# Side-chain preferences at a nanobody interface with a SnoaL-like protein

The target is a bacterial SnoaL-like domain-containing protein: MTAPSKSPLQVVQAQLDAYNAKDIEALLLAYAPDAEQYTLHGALLARGQEQMRERFLVRFGEPDLHARLLNRTVMANVVVDYELITRNFPEGVGTVEMICVYEVAEERIRKASFAVGATRMNTRP

The starting binder is a 123-residue nanobody: DVQLVESGGGLVQPGGSLRLSCAASGFTGSPTLMGWFRQAPGKEREFIGAIYWKGGRTFYAVSVKGRFTISRDNSKNTLYLQMNSLRPEDTAVYYCAAREKYDGYFDKIFDYWGQGTLVTVSS

This is the structural model for those sequences.
Amino acid sequence: MTAPSKSPLQVVQAQLDAYNAKDIEALLLAYAPDAEQYTLHGALLARGQEQMRERFLVRFGEPDLHARLLNRTVMANVVVDYELITRNFPEGVGTVEMICVYEVAEERIRKASFAVGATRMNTRP
Amino acid sequence: DVQLVESGGGLVQPGGSLRLSCAASGFTGSPTLMGWFRQAPGKEREFIGAIYWKGGRTFYAVSVKGRFTISRDNSKNTLYLQMNSLRPEDTAVYYCAAREKYDGYFDKIFDYWGQGTLVTVSS
């Protein structure tokens, strides 16, 4: 008797939830041990759990970090998320748009590719 | 070639303070981000904190917030870690790391690492 399998949507949702919780162990569990992260145009950002841990731990140090999902498309084993991410940039707190393309296999993200869109600095209220 | 050289490690009693330095050389300009990591024997490397070189904004891991302060000296390309209220669990080899290029907001892994400096907190 096997546990119910996770769909590509469920795997990517678990990744997003872990990211917003700053839960490094849950986040890394959503990725395959040999998973790779790229820019959309193919530059390698991280390969494997150790490099991903380093990247995410630095990111999780940002006090205002939060990724708001604006849209999600699922096509077979591919999930595409359009996100608005609050970041602590060198200039201050702001937001950046991102397209995240996830390829899922065996209930884990195998590859992720990212494109960066518009960045906006928060103005004082 | 880029080099990062840590110094200032040593033996200190619980509750004590130490200041670590990381001298950076060999960059074609300034680094964009520098940071500190540590690794205790048998444990995973742990992020401590970082500073954006332009602007000087810092951020820290929860485990050290309020006790550790990161600063820099632009004229010497030197990064500092001031550690206060040290505890036995702060015992580790402390590493300096740097990212040379600012490539938007992807936050690539650090490009360069120092050799480490040992900090031992023990009575």

The site comprises a helical stretch of the target (R53 to G61), a turn around P90 with its flanking strands, and a largely hydrophobic strand surface (T39, L45, F114, V116). The binder's framework rests on the helix, CDR2 meets the turn, and CDR3 spans helix and strands. Numbering is sequential along each chain and follows no antibody scheme.

All structures here, and all gains, losses and ties, are computed estimates rather than measurements. Each step makes two mutations in the template, the best binder so far.

## CDR2 and the centre of CDR3

Step 1 makes Y52->F and F59->L, whose original rings lie against target P90 and G61, respectively. In silico, the pair looks like a downgrade. No reliable pose emerges, so the lost hydroxyl and the lost ring are both only possible causes.

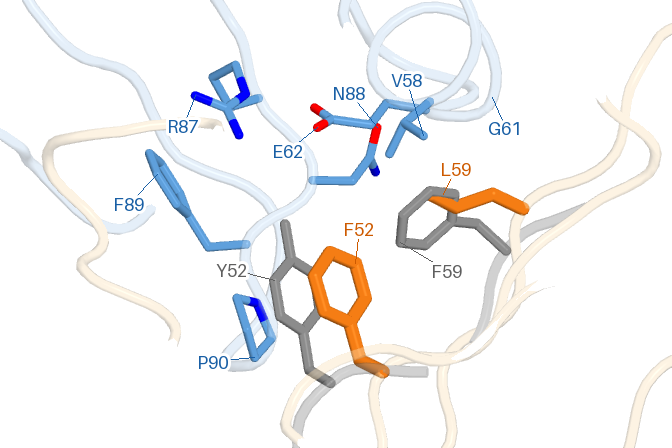
Y52->F and F59->L near target G61 and P90, with old side chains gray, new ones orange and target residues blue. Only one of the repeated predictions is pictured each time, with dashes for its possible hydrogen bonds; a bond that most other predictions lack is treated as absent in the text.

Step 2 makes Y105->M and F106->Q; the tyrosine touches target T119, while the phenylalanine covers the strand surface. Predicted affinity holds about steady, and the template is kept. M105 takes over target T39, F114 and V116, and both new residues form backbone hydrogen bonds to target R59. Methionine may be compensating for the missing hydrophobic ring.

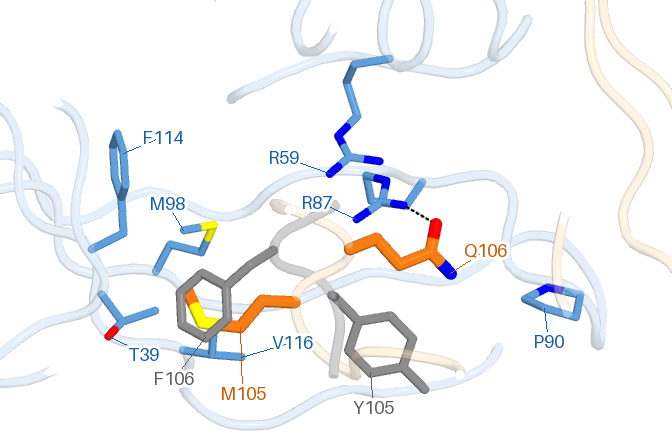
Y105->M and F106->Q with target T39, R59, F114 and V116.

Step 3 pairs Y105->D with I109->P, replacing residues that touch target T119 and Q51. Modelled affinity is roughly retained, and neither mutation is adopted. D105 only grazes target V116 and P109 has no stable partner, suggesting that the original contacts contribute little.

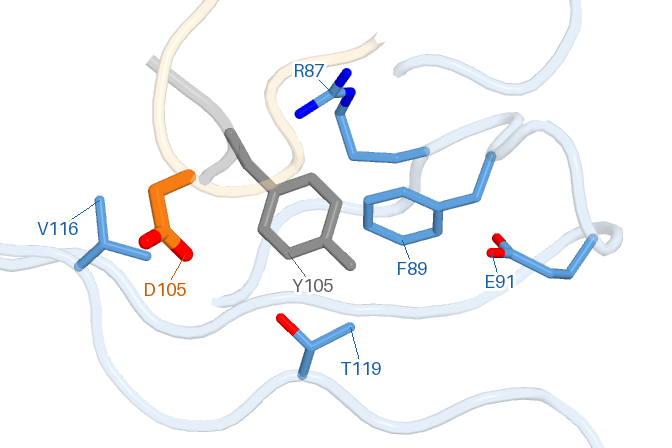
Y105->D near target V116 and T119.

Step 4 introduces Y52->R and R57->F, where the tyrosine rests on target P90 and the arginine hydrogen-bonds to the backbone of target F89 and P90. Once both are made, the predicted interaction is undermined. The pose is uncertain, although a phenylalanine side chain could not donate arginine's hydrogen bonds.

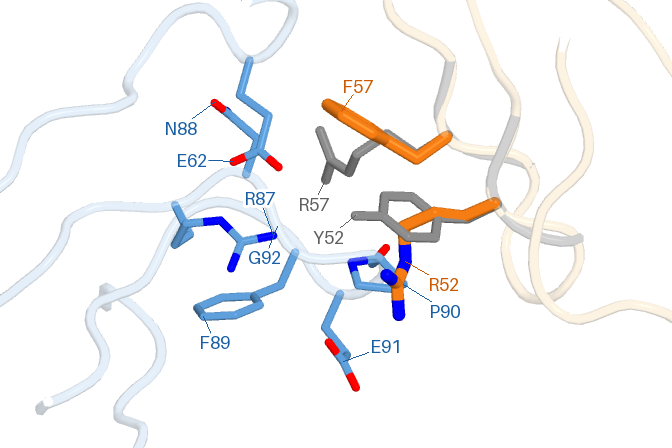
Y52->R and R57->F laid onto the earlier design's pose, beside target F89 and P90.

Step 5 combines G104->R with I109->P; the glycine has no lasting contact, and the isoleucine touches target Q51. This sequence is predicted to bind more tightly and becomes the template. R104 lies against target F89 and forms a salt bridge with target E91, P109 has no stable partner, and binder F106 gains target M98. The new charge pair is a plausible reason, though neither mutation is tested alone.

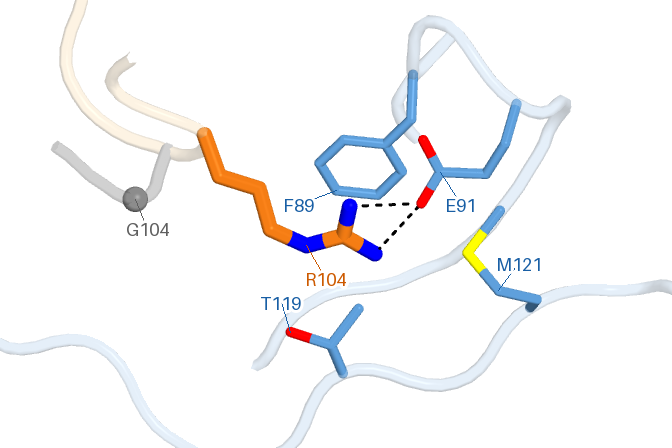
G104->R with target F89 and E91.

## The strand surface and its surroundings

Step 6 makes Y52->E and F106->L, removing one ring from target P90 and another from the strand surface and target M98. Compared with the template, the pair produces looser predicted binding. No dependable structure is obtained, but both replacements plausibly offer less nonpolar surface for packing.

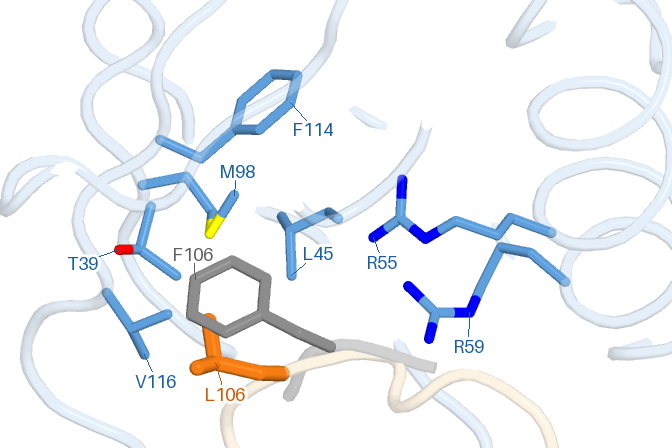
F106->L among target T39, L45, M98 and F114.

Step 7 joins the same F106->L to R57->K, whose arginine touches target N88 and hydrogen-bonds to the backbone there and at F89. Computationally, this appears to be a poorer binder. Its placement is unresolved; lysine may lack the reach and bonding geometry of arginine, or leucine may be the liability.

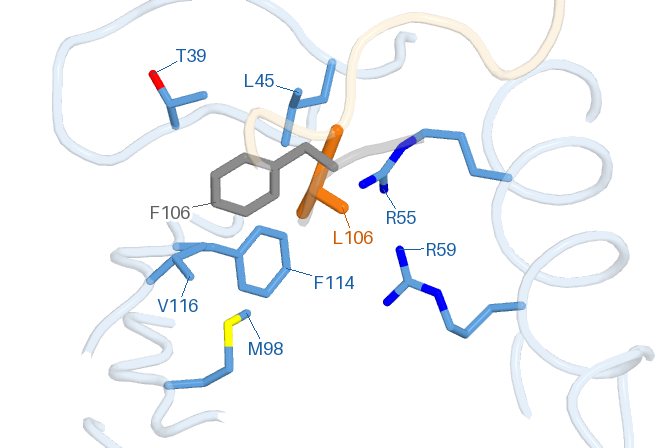
F106->L beside target L45, F114 and V116.

Step 8 makes T32->Y and Y105->E. The threonine has no regular partner, whereas Y105 in this template contacts target R59, F89, V96, V116 and T119. For this variant, computed affinity stays about level, so the template stands. Y32 reaches target P90 and binder E44 pairs with target R53, but E105 keeps only target V116, and binder F106 loses target T39 and V116. Gains and losses may cancel.

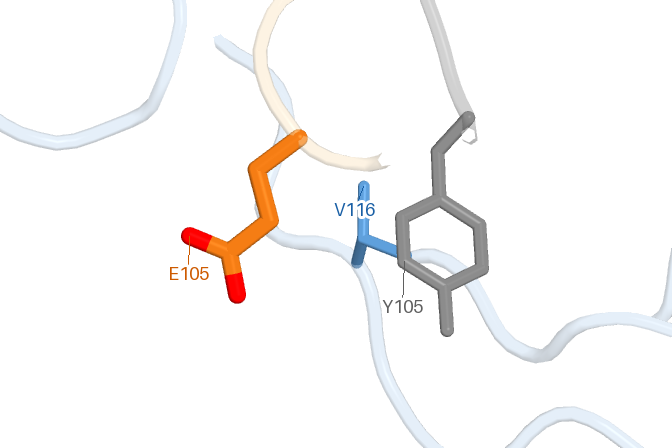
Y105->E near target V116, with the old binder laid onto the new pose.

## The helix and the P90 turn

Step 9 introduces G55->S and D107->H. The glycine makes no persistent contact; the aspartate forms a salt bridge with target R59 and a backbone hydrogen bond to target R55. Predicted affinity improves over the template, and both mutations are carried forward. S55 hydrogen-bonds to the backbone of target P90. H107 keeps the backbone bond, lies against target V58 and R59, and hydrogen-bonds to target E62. Histidine may suit this mixed-charge patch better than an acid does, though the serine could equally account for the gain.

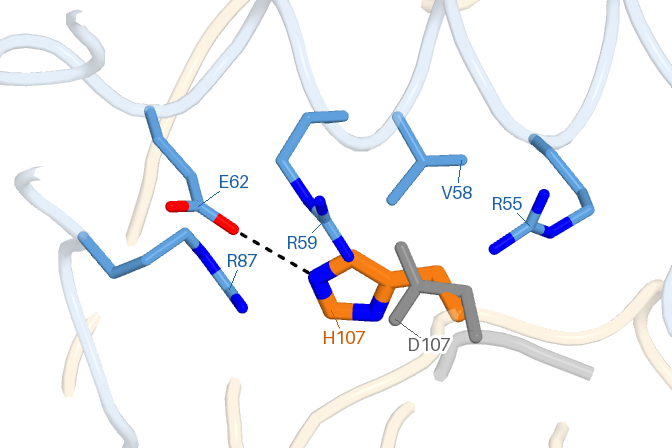
D107->H with target R55, V58, R59 and E62.

Step 10 makes Y52->N and R57->K. Here Y52 bonds to the target backbone at N88 and covers F89 and P90, while R57 bonds to it at P90 and E91 and touches G92. With these mutations, the modelled interaction is severely undermined. No trustworthy pose results; the shorter side chains may be unable to maintain this network.

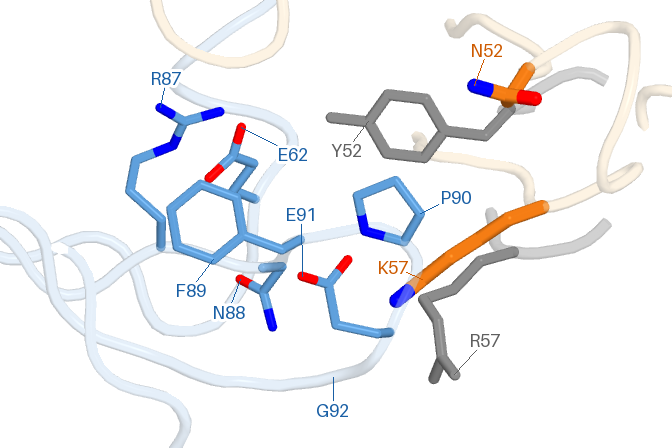
Y52->N and R57->K along target N88 to G92.

Step 11 pairs F106->P with H107->D, altering the ring on the strand surface and the histidine against the helix. The sequence is expected to bind far more loosely, and its pose is unsettled. Proline removes an aromatic ring and constrains the loop, while aspartate returns a negative charge near target E62; either could contribute.

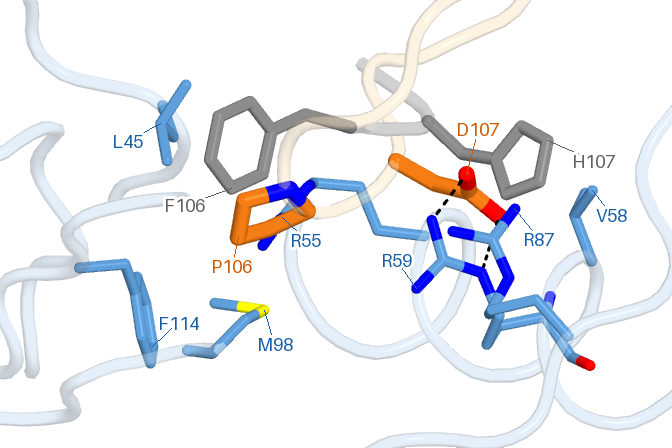
F106->P and H107->D near target L45, R55, R59 and F114.

Step 12 again makes F106->P at the strand surface, now with R104->G, which removes the partner of target F89 and E91. Relative to the template, this produces much looser predicted binding. P106 keeps target M98 and forms a backbone bond to target R59 but loses T39, L45, F114 and V116, and G104 merely brushes target R87 and V116. New framework contacts with the helix apparently cannot offset the reduced CDR3 packing.

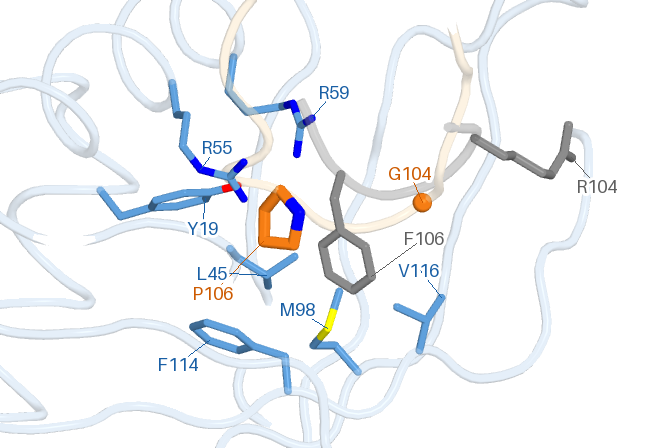
R104->G and F106->P with target R59, M98 and V116.

Step 13 makes F59->R and R104->W; the phenylalanine rests on target V58 and G61, and the arginine engages target F89 and E91. In silico, this looks like a large downgrade. Without a credible pose, contacts cannot explain the result.

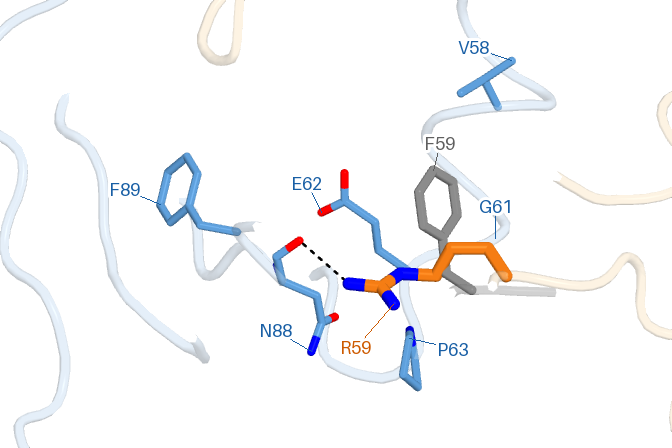
F59->R beside target V58, G61 and E62.

Step 14 combines R57->Y with P109->R. The original arginine bonds to the turn's backbone, and the proline now touches target Q51 and R55. Predicted affinity declines sharply, and no clear pose is found. Tyrosine may not reproduce the hydrogen bonds, and the new arginine may be repelled by target R55.

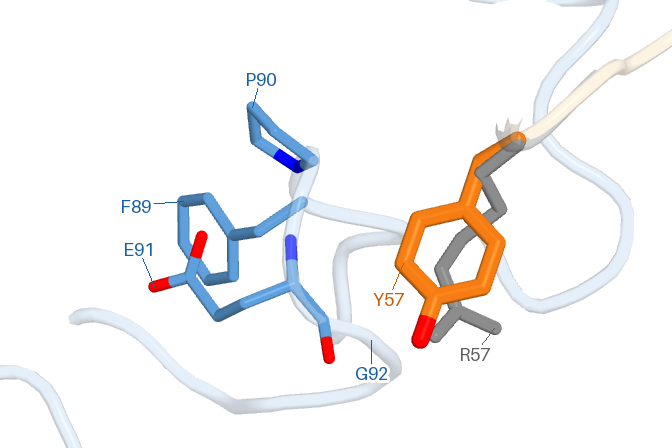
R57->Y laid onto the earlier design's pose, near target P90, E91 and G92.

Step 15 makes T32->Y and S55->T; T32 has no stable contact, and S55 bonds to the backbone of target P90. Computed affinity rises, and this variant becomes the template. T55 keeps the bond, and both new side chains lie against target P90, so fuller enclosure of that proline may be the reason. The pose also shifts: binder R104 leaves target F89 and E91 for the backbone of V116, binder Y105 gains target T39, and binder R45 pairs with target E54.

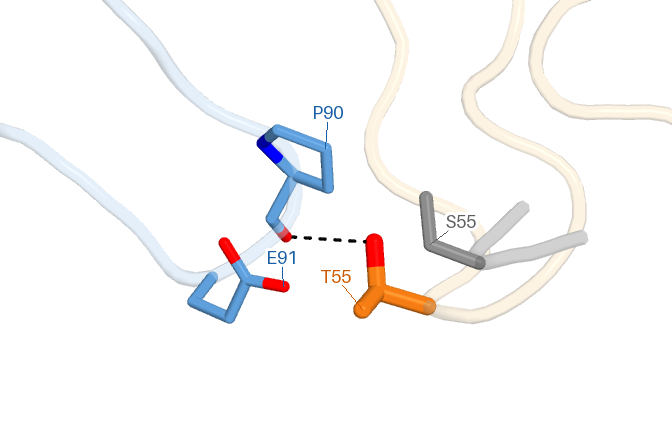
S55->T beside target P90 and E91.

Step 16 introduces F59->N and F106->N. In the shifted pose, F59 covers target V58, G61 and E62, and F106 lies along target R55, V58 and R59. Once both are replaced, the predicted interaction is greatly weakened. N59 retains only target G61, N106 keeps only a backbone bond to target R55, and binder Y52 and R57 lose contacts at the turn. Small polar amides probably cover the helix poorly.

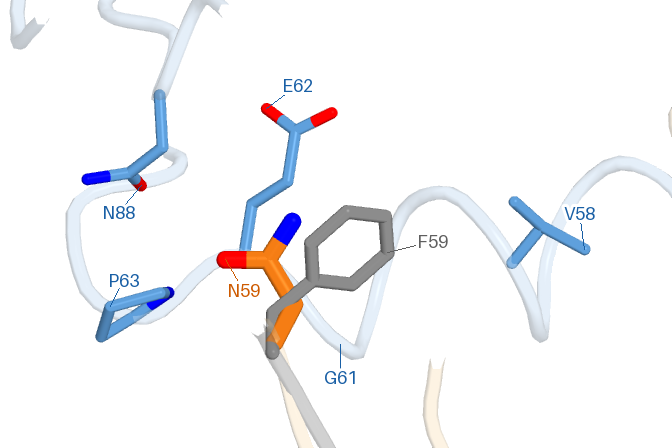
F59->N near target V58, G61 and E62.

## The assembled interface

The best design comes from step 15 and is predicted to bind far better than the start. It carries T32->Y, G55->T, G104->R, D107->H and I109->P: DVQLVESGGGLVQPGGSLRLSCAASGFTGSPYLMGWFRQAPGKEREFIGAIYWKTGRTFYAVSVKGRFTISRDNSKNTLYLQMNSLRPEDTAVYYCAAREKYDRYFHKPFDYWGQGTLVTVSS

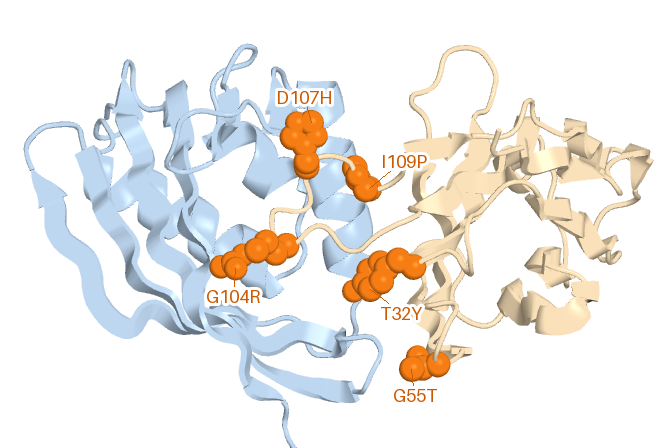
The final complex, with the target pale blue, the binder pale orange and side chains that differ from the start as orange spheres.

At the target's P90 turn, the predictions favor a binder that surrounds the proline and donates hydrogen bonds to the nearby backbone: Y32, Y52, a small hydroxyl side chain at 55, and R57. Along the helix, they favor binder aromatics F47, F59, F106 and F110 around target V58, with P109 alongside and binder E44 and R45 pairing with target R53 and E54. At the strands, they favor binder R104, Y105 and H107, although these residues change partners as the pose moves.

Because mutations come in pairs, preferences at single positions remain inferences, and the framework residues and F110 are never varied. The predictions argue against replacing binder Y52, R57 or F59, since every variant doing so fares worse, even with conservative substitutions. Position 105 is more permissive, whereas losing F106 is tolerated only in the variant where a neighbouring methionine takes over much of its hydrophobic packing.